# Mutating a nanobody against a Bacteroidota Nudix hydrolase domain-containing protein

Target sequence: MPLFNIRVYGILLDSQQRLLVSDEFIRGAYITKLPGGGLEFGEGTRDCLKREFKEETGLDVTIGEHFYTTDFFQISAFNQKDQIISIYYRVHAEEPIPLETKTKAFDLSPEQTSNPNGESEVFRWVHWNELNADAVTLPIDKVVIELLKKR

Starting nanobody (VHH): QVQLQESGGGLVQAGGSLRLSCAASGRTFSLYSMGWFRQAPGKEREFVAAIQSGPGITKYVDSVKGRFTISRDNSKNTVYLEMNSLKPEDTAVYYCGAGQNPLLNQGDPKNYDYWGQGTQVTVSS

The predicted pose of the binder on its target:
Amino acid sequence: MPLFNIRVYGILLDSQQRLLVSDEFIRGAYITKLPGGGLEFGEGTRDCLKREFKEETGLDVTIGEHFYTTDFFQISAFNQKDQIISIYYRVHAEEPIPLETKTKAFDLSPEQTSNPNGESEVFRWVHWNELNADAVTLPIDKVVIELLKKR
Amino acid sequence: QVQLQESGGGLVQAGGSLRLSCAASGRTFSLYSMGWFRQAPGKEREFVAAIQSGPGITKYVDSVKGRFTISRDNSKNTVYLEMNSLKPEDTAVYYCGAGQNPLLNQGDPKNYDYWGQGTQVTVSS
Repeated sequence: MPLFNIRVYGILLDSQQRLLVSDEFIRGAYITKLPGGGLEFGEGTRDCLKREFKEETGLDVTIGEHFYTTDFFQISAFNQKDQIISIYYRVHAEEPIPLETKTKAFDLSPEQTSNPNGESEVFRWVHWNELNADAVTLPIDKVVIELLKKR
Repeated sequence: QVQLQESGGGLVQAGGSLRLSCAASGRTFSLYSMGWFRQAPGKEREFVAAIQSGPGITKYVDSVKGRFTISRDNSKNTVYLEMNSLKPEDTAVYYCGAGQNPLLNQGDPKNYDYWGQGTQVTVSS
């Protein structure tokens, strides 16, 4: 039975104009996306994003202005069944940001990719001058990056 | 919809090099994962290499690792296969494919939605 699935993601640009991305290994696939995750029953979208950032990065962030909500039909790339609505907010963190990051895409250890049913992630900064739609994997994130570069 | 056209095939002696190109028509080329497959007479279509639509993840069949390099230029809607140190075993028709879902196994031809017509590569001993 197809379901609606609400996803909430954060646009965290630091003072050096670097965008935080997550390089993920999810059940055998490699994807780069913005930090965030699924809305749970009983929370608002801003609370969801704050929770997801804390869980994934350990950061206590401030959720800023709404940036984008998808207005077109999209199917989950993960299960090819559920309809996805994606919501993006600007996010702020106190600097210096105490998050370990990598410099190369998908700089995951063998242990992080050894379980084909597992999930793992590392974080990376993408400098504004290098930021374009090719910096992310999924179509909706590419749209968001293009919008970000225009505004 | 995407239309794919391979080029750059031909006859080359063993140890030689060729560069295949796959030109795509379509405004959404950057959304697709791209793959190269090959088929020798009497054999099934074999995965060669793939490149994702996002940051530079590439995959290769073991028999071509270190010899072949896949790359893409989204500004030209083109994917390339640089083939070096060619062997007679590399002789085949090479096909370019485009897949819409980057989470699917890129080595499986069933996961590609669009295909080119192929270009012949013949490696003489």

The site combined target strand residues A29 to T32, loop residues A77, F78 and F106, and a helix-and-loop stretch from D134 to K142. All three binder CDRs touched it, as did framework residue N74. Numbering is sequential along each chain and follows no antibody scheme.

All structures and binding effects here were computed and would need experiments to confirm them.

## 1. G54V

Binder G54, in CDR2, grazed target D134, V136, T137 and K142. Per the model, binding after G54V fell far below that of the starting design, which remained the running best. The variant could not be placed reliably on the target. A branched side chain may not fit where glycine approaches so closely.

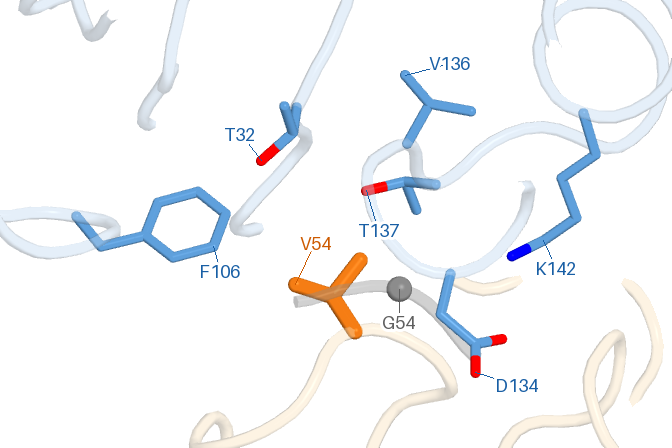
G54V near target D134, V136, T137 and K142, with the old side chain gray, the new one orange and target residues blue. Only one of the repeated predictions is pictured each time, with dashes for its possible hydrogen bonds; the discussion ignores those that don't recur across predictions.

## 2. S53E/L103F

Binder S53, in CDR2, hydrogen-bonded to the backbone of target T137 and, through its own backbone, to K142. Binder L103, in CDR3, rested against target A29, I31, A77 and F78. With both mutations made, the nanobody was predicted to bind far worse. No dependable pose emerged, and this variant alone could not show which mutation was responsible.

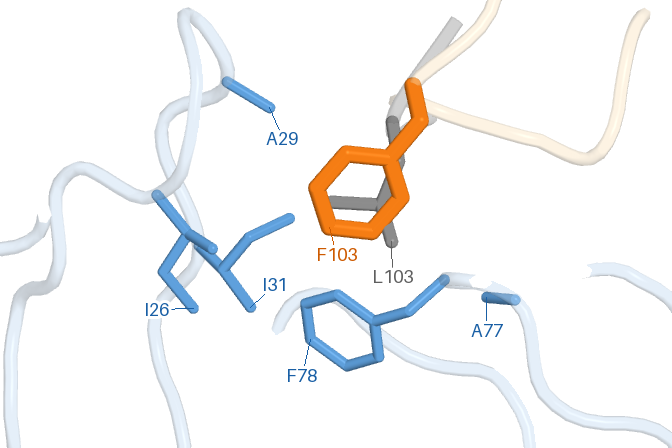
L103F with target I26, A29, I31, A77 and F78.

## 3. S53G/N101F

This pair removed the binder's S53 hydroxyl, beside target T137, and replaced CDR3 residue N101, which lay against target A77 and hydrogen-bonded to its backbone. Predicted binding went down sharply, and the pose was uncertain. Neither new side chain can form hydrogen bonds, so either could have cost an anchor.

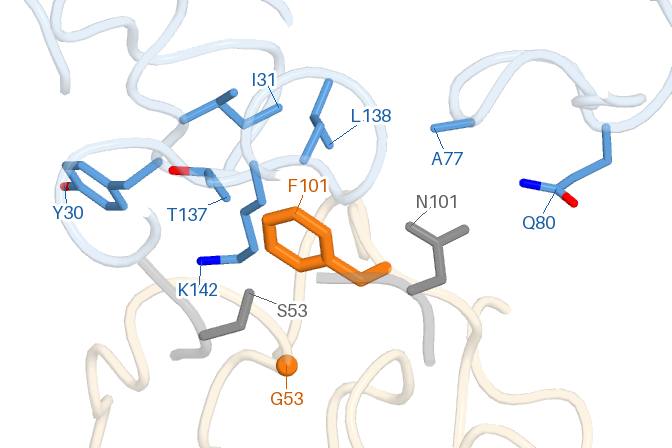
N101F and S53G with target residues including A77, T137 and K142.

## 4. N101A/L103N

Both mutations fell in CDR3, where binder N101 bonded to target A77 and binder L103 covered the hydrophobic patch around target I31 and F78. In this binder, N101A/L103N greatly reduced modelled binding. No convincing complex formed. Losing a hydrogen bond and putting an amide on a nonpolar surface were both plausible causes.

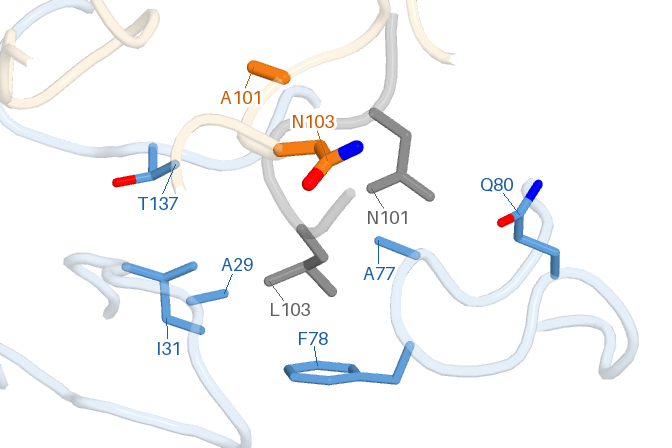
L103N and N101A, laid onto the earlier design's pose, with target A29, I31, A77 and F78.

## 5. S53E

Here S53E was examined by itself, replacing the binder serine that bonded to target T137 and K142. Predicted binding worsened greatly, with no trustworthy pose. Glutamate might seem a good partner for lysine, but it is longer than serine and cannot donate a hydrogen bond to a backbone carbonyl. This mutation alone could account for variant 2, leaving the effect of L103F unknown.

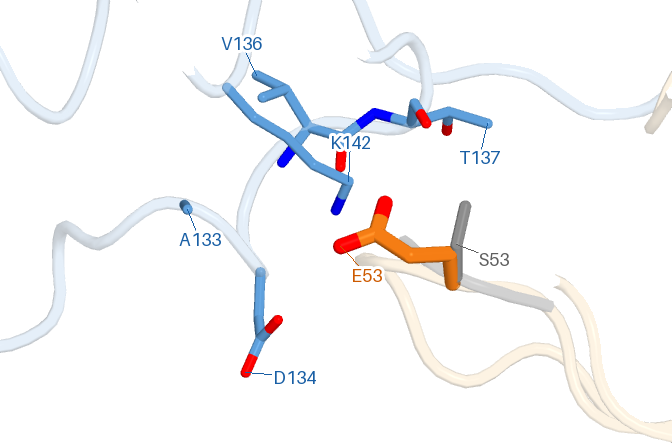
S53E, laid onto the earlier design's pose, with target D134, T137 and K142.

## 6. L104G/G107S

In the binder's CDR3, L104 only brushed target Q80, and G107 had no consistent partner on the target. The predicted affinity of L104G/G107S came out far behind the running best, and its placement was unreliable. The sparse original contacts did not explain this, though moving a glycine could have changed the loop's shape.

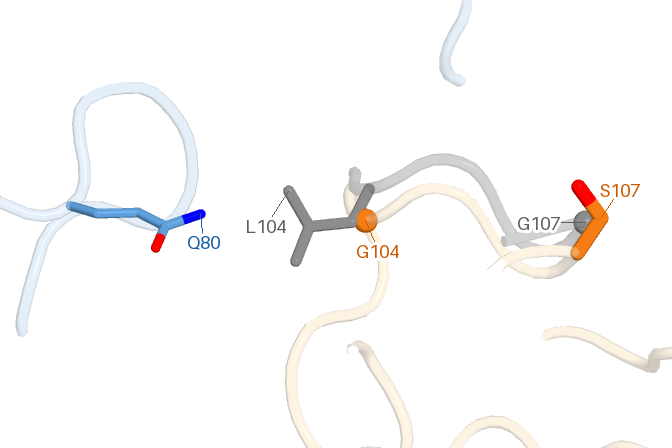
L104G and G107S with target Q80.

## 7. S53Y

Tyrosine kept a hydroxyl at binder position 53, where serine bonded to target T137 and K142, but put it on a large ring. Per the model, binding after S53Y moved steeply downward. No clear pose was found. The hydroxyl's position probably mattered, and tyrosine holds it much farther from the main chain.

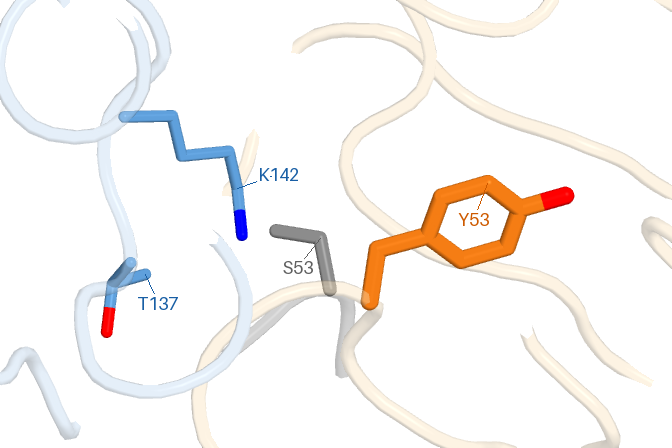
S53Y, laid onto the earlier design's pose, with target T137 and K142.

## 8. L103Y

Binder L103 lay against target A29, I31, A77 and F78. With L103Y made, the nanobody was expected to bind better, and the variant became the running best. Tyrosine kept I31, A77 and F78, gave up A29, and reached I26 and L138. The broader ring probably covered this hydrophobic patch more fully. The predicted gain came even though binder S53 lost its backbone hydrogen bond to target K142.

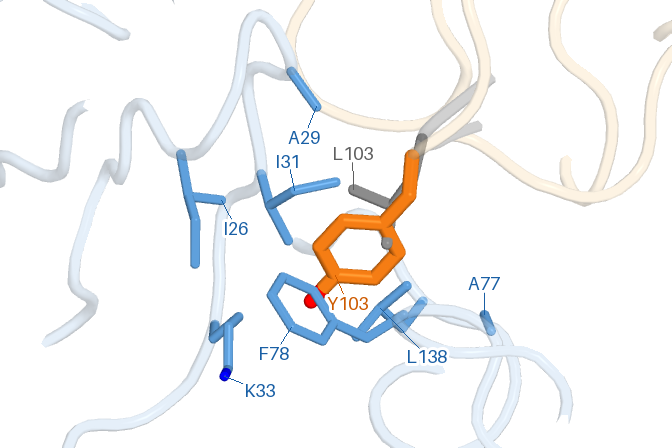
L103Y with target I26, A29, I31, A77, F78 and L138.

## 9. F29L

Binder F29, in CDR1, made no lasting contact with the target. Computed binding went up with F29L, which joined L103Y in the running best. Leucine also stayed clear of the target, but binder S53 gained a hydrogen bond to target K142, while binder L31 lost contact with that lysine. The effect was presumably indirect, perhaps through a shift in how CDR1 settled beside CDR2.

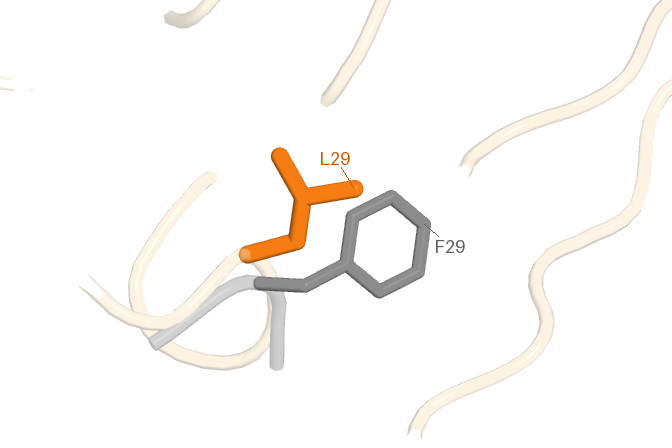
F29L, with no target residue close enough to be drawn.

## 10. S30N

Binder S30, in CDR1, lightly touched target D134 and K142. In this binder, S30N left predicted binding about the same and was not kept. The backbone of N30 hydrogen-bonded to target K142, while binder S53 switched from bonding that lysine with its side chain to using its backbone. The rearrangement apparently offered no net benefit.

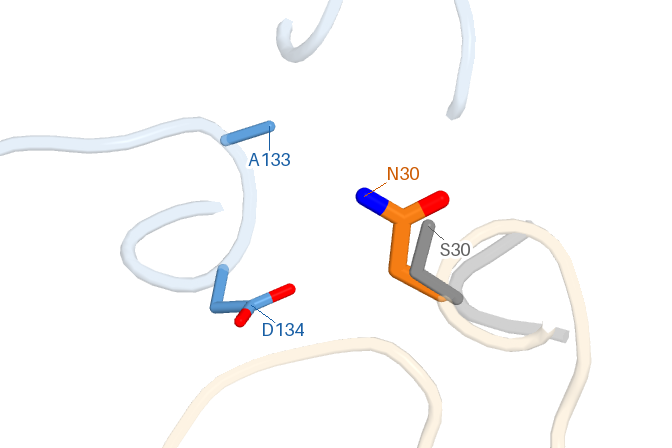
S30N with target A133 and D134.

## 11. G56P/G107R

Neither binder glycine, G56 in CDR2 or G107 in CDR3, touched the target consistently. For G56P/G107R, modelled binding improved, and both mutations were carried forward in the new running best. P56 just reached target F106, and R107 found no regular partner. Replacing glycines may have steadied the loops, but the contacts explained little and neither mutation could be credited alone.

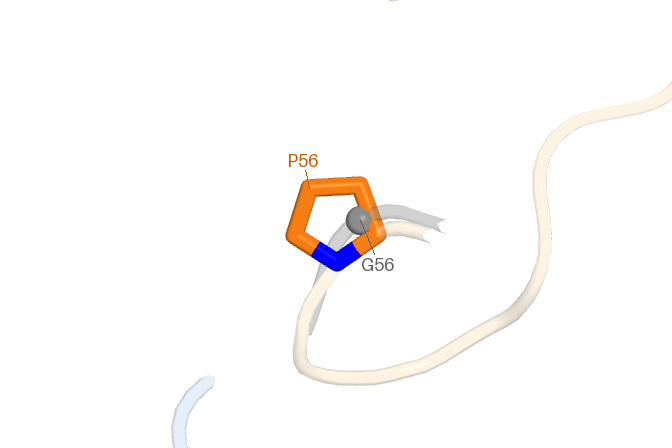
G56P, with no target residue near enough to be drawn.

## 12. N101Y

Binder N101 still sat against target A77 and hydrogen-bonded to its backbone. The predicted affinity of N101Y, set against the running best, came out far behind. Tyrosine lost both interactions and only skimmed target I75 and Q80. A compact polar side chain seemed necessary here, consistent with the earlier paired variants containing phenylalanine or alanine.

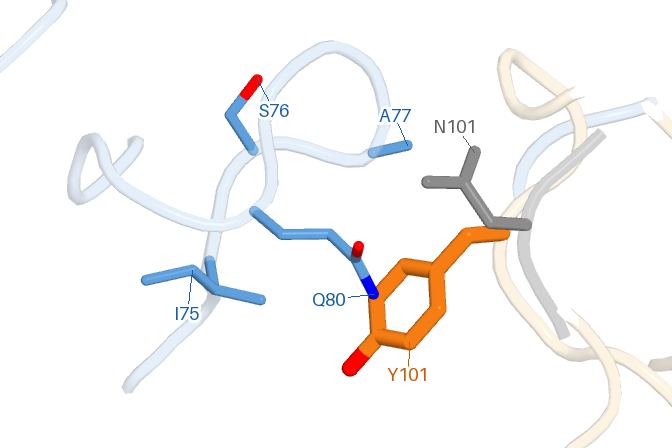
N101Y with target I75, S76, A77 and Q80.

## 13. G54N

This mutation put a polar side chain at binder G54, which made light contact with target D134, V136, T137 and K142. Per the model, binding dropped far below the running best, and no credible pose remained. Since valine had fared similarly, the position probably needed glycine's small size or backbone freedom, whatever the replacement's polarity.

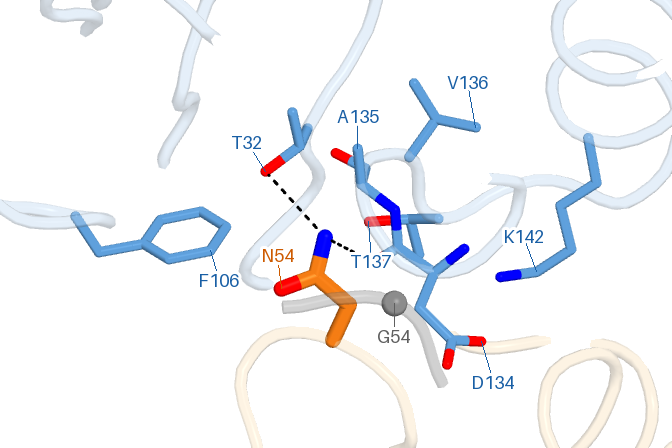
G54N with target residues including D134, V136, T137 and K142.

## 14. S30L/L104V

In the current running best, the backbone of binder S30 hydrogen-bonded to target K142, and binder L104 grazed target Q80. With S30L/L104V made, the nanobody was predicted to bind much worse. L30 leaned on target D134 and K142 without the hydrogen bond, and V104 no longer reached the target consistently. A greasy side chain between charged residues may have been costly, but the two effects could not be separated.

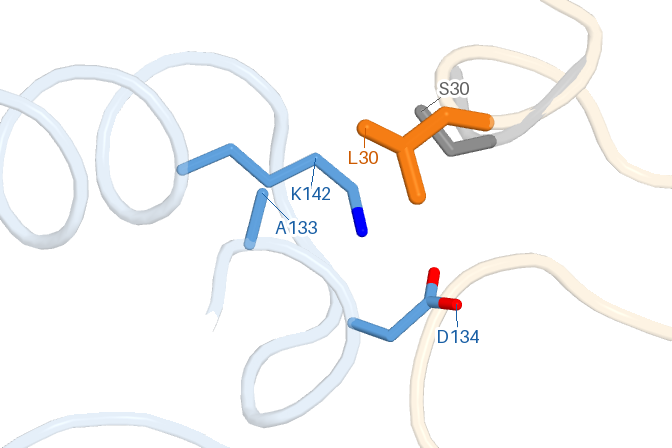
S30L with target A133, D134 and K142.

## 15. S53I

Binder S53 now hydrogen-bonded to target K142 and the T137 backbone. Predicted binding went down heavily with S53I. Isoleucine made neither bond and merely brushed T137. Binder S30 lost its bond to K142, binder P55 shifted from target T32 and A135 toward Y30, and binder L104 settled against target Q80. Every replacement tried at position 53 lacked serine's short, hydroxyl-bearing side chain, which probably held CDR2 in place.

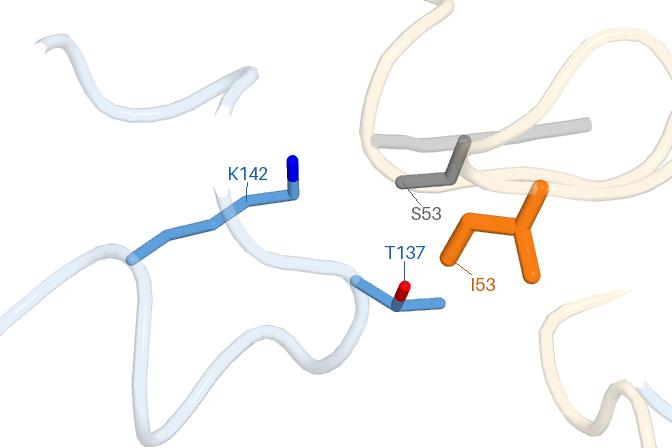
S53I with target T137 and K142.

## 16. L104I

Binder L104 had only a glancing contact with target Q80. In this binder, L104I reduced predicted binding and was not kept. Isoleucine touched Q80 just as lightly, so the contacts did not explain the loss. Leucine may simply have suited the CDR3 conformation better than the residues tried in its place.

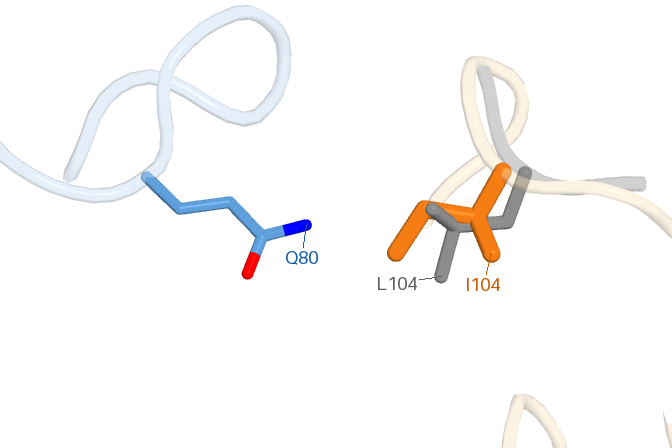
L104I with target Q80.

## The final design and what this target wants

The overall best was variant 11, carrying F29L/G56P/L103Y/G107R. It was predicted to bind far better than the starting nanobody, and its interface was modelled with confidence.

Final sequence: QVQLQESGGGLVQAGGSLRLSCAASGRTLSLYSMGWFRQAPGKEREFVAAIQSGPPITKYVDSVKGRFTISRDNSKNTVYLEMNSLKPEDTAVYYCGAGQNPYLNQRDPKNYDYWGQGTQVTVSS

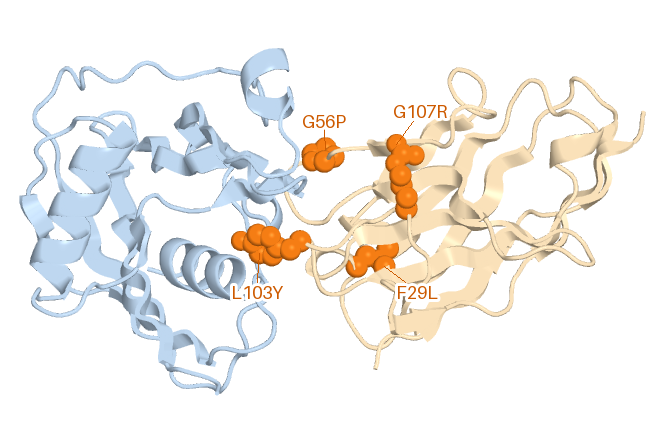
The final complex, with the target pale blue, the binder pale orange and side chains that differ from the start as orange spheres.

The predictions favor a close-fitting CDR2, with serine at binder position 53 to hydrogen-bond to target T137 and K142, and glycine at 54. Around them, binder Q52 bonded to the target Y30 backbone, P55 rested on target T32, F106, A135 and V136, and I57 met target Y30 and F106. Binder N74 bonded to target D134. Those four supporting positions were never mutated.

In CDR3, the predictions favor asparagine at 101 for the target A77 backbone and tyrosine at 103 for the hydrophobic patch of target I26, I31, A77 and F78. Between them, the untested P102 lay against target I31, T137 and L138. Binder position 30, beside target K142, accepted serine or asparagine. At the margins, the models preferred leucine at 29 and 104, and P56 together with R107.

They argue against longer or bulkier side chains at binder position 53, valine or asparagine at 54, and a large ring at 101. Light contact was no sign that a residue could be freely replaced, as G54 and L104 showed.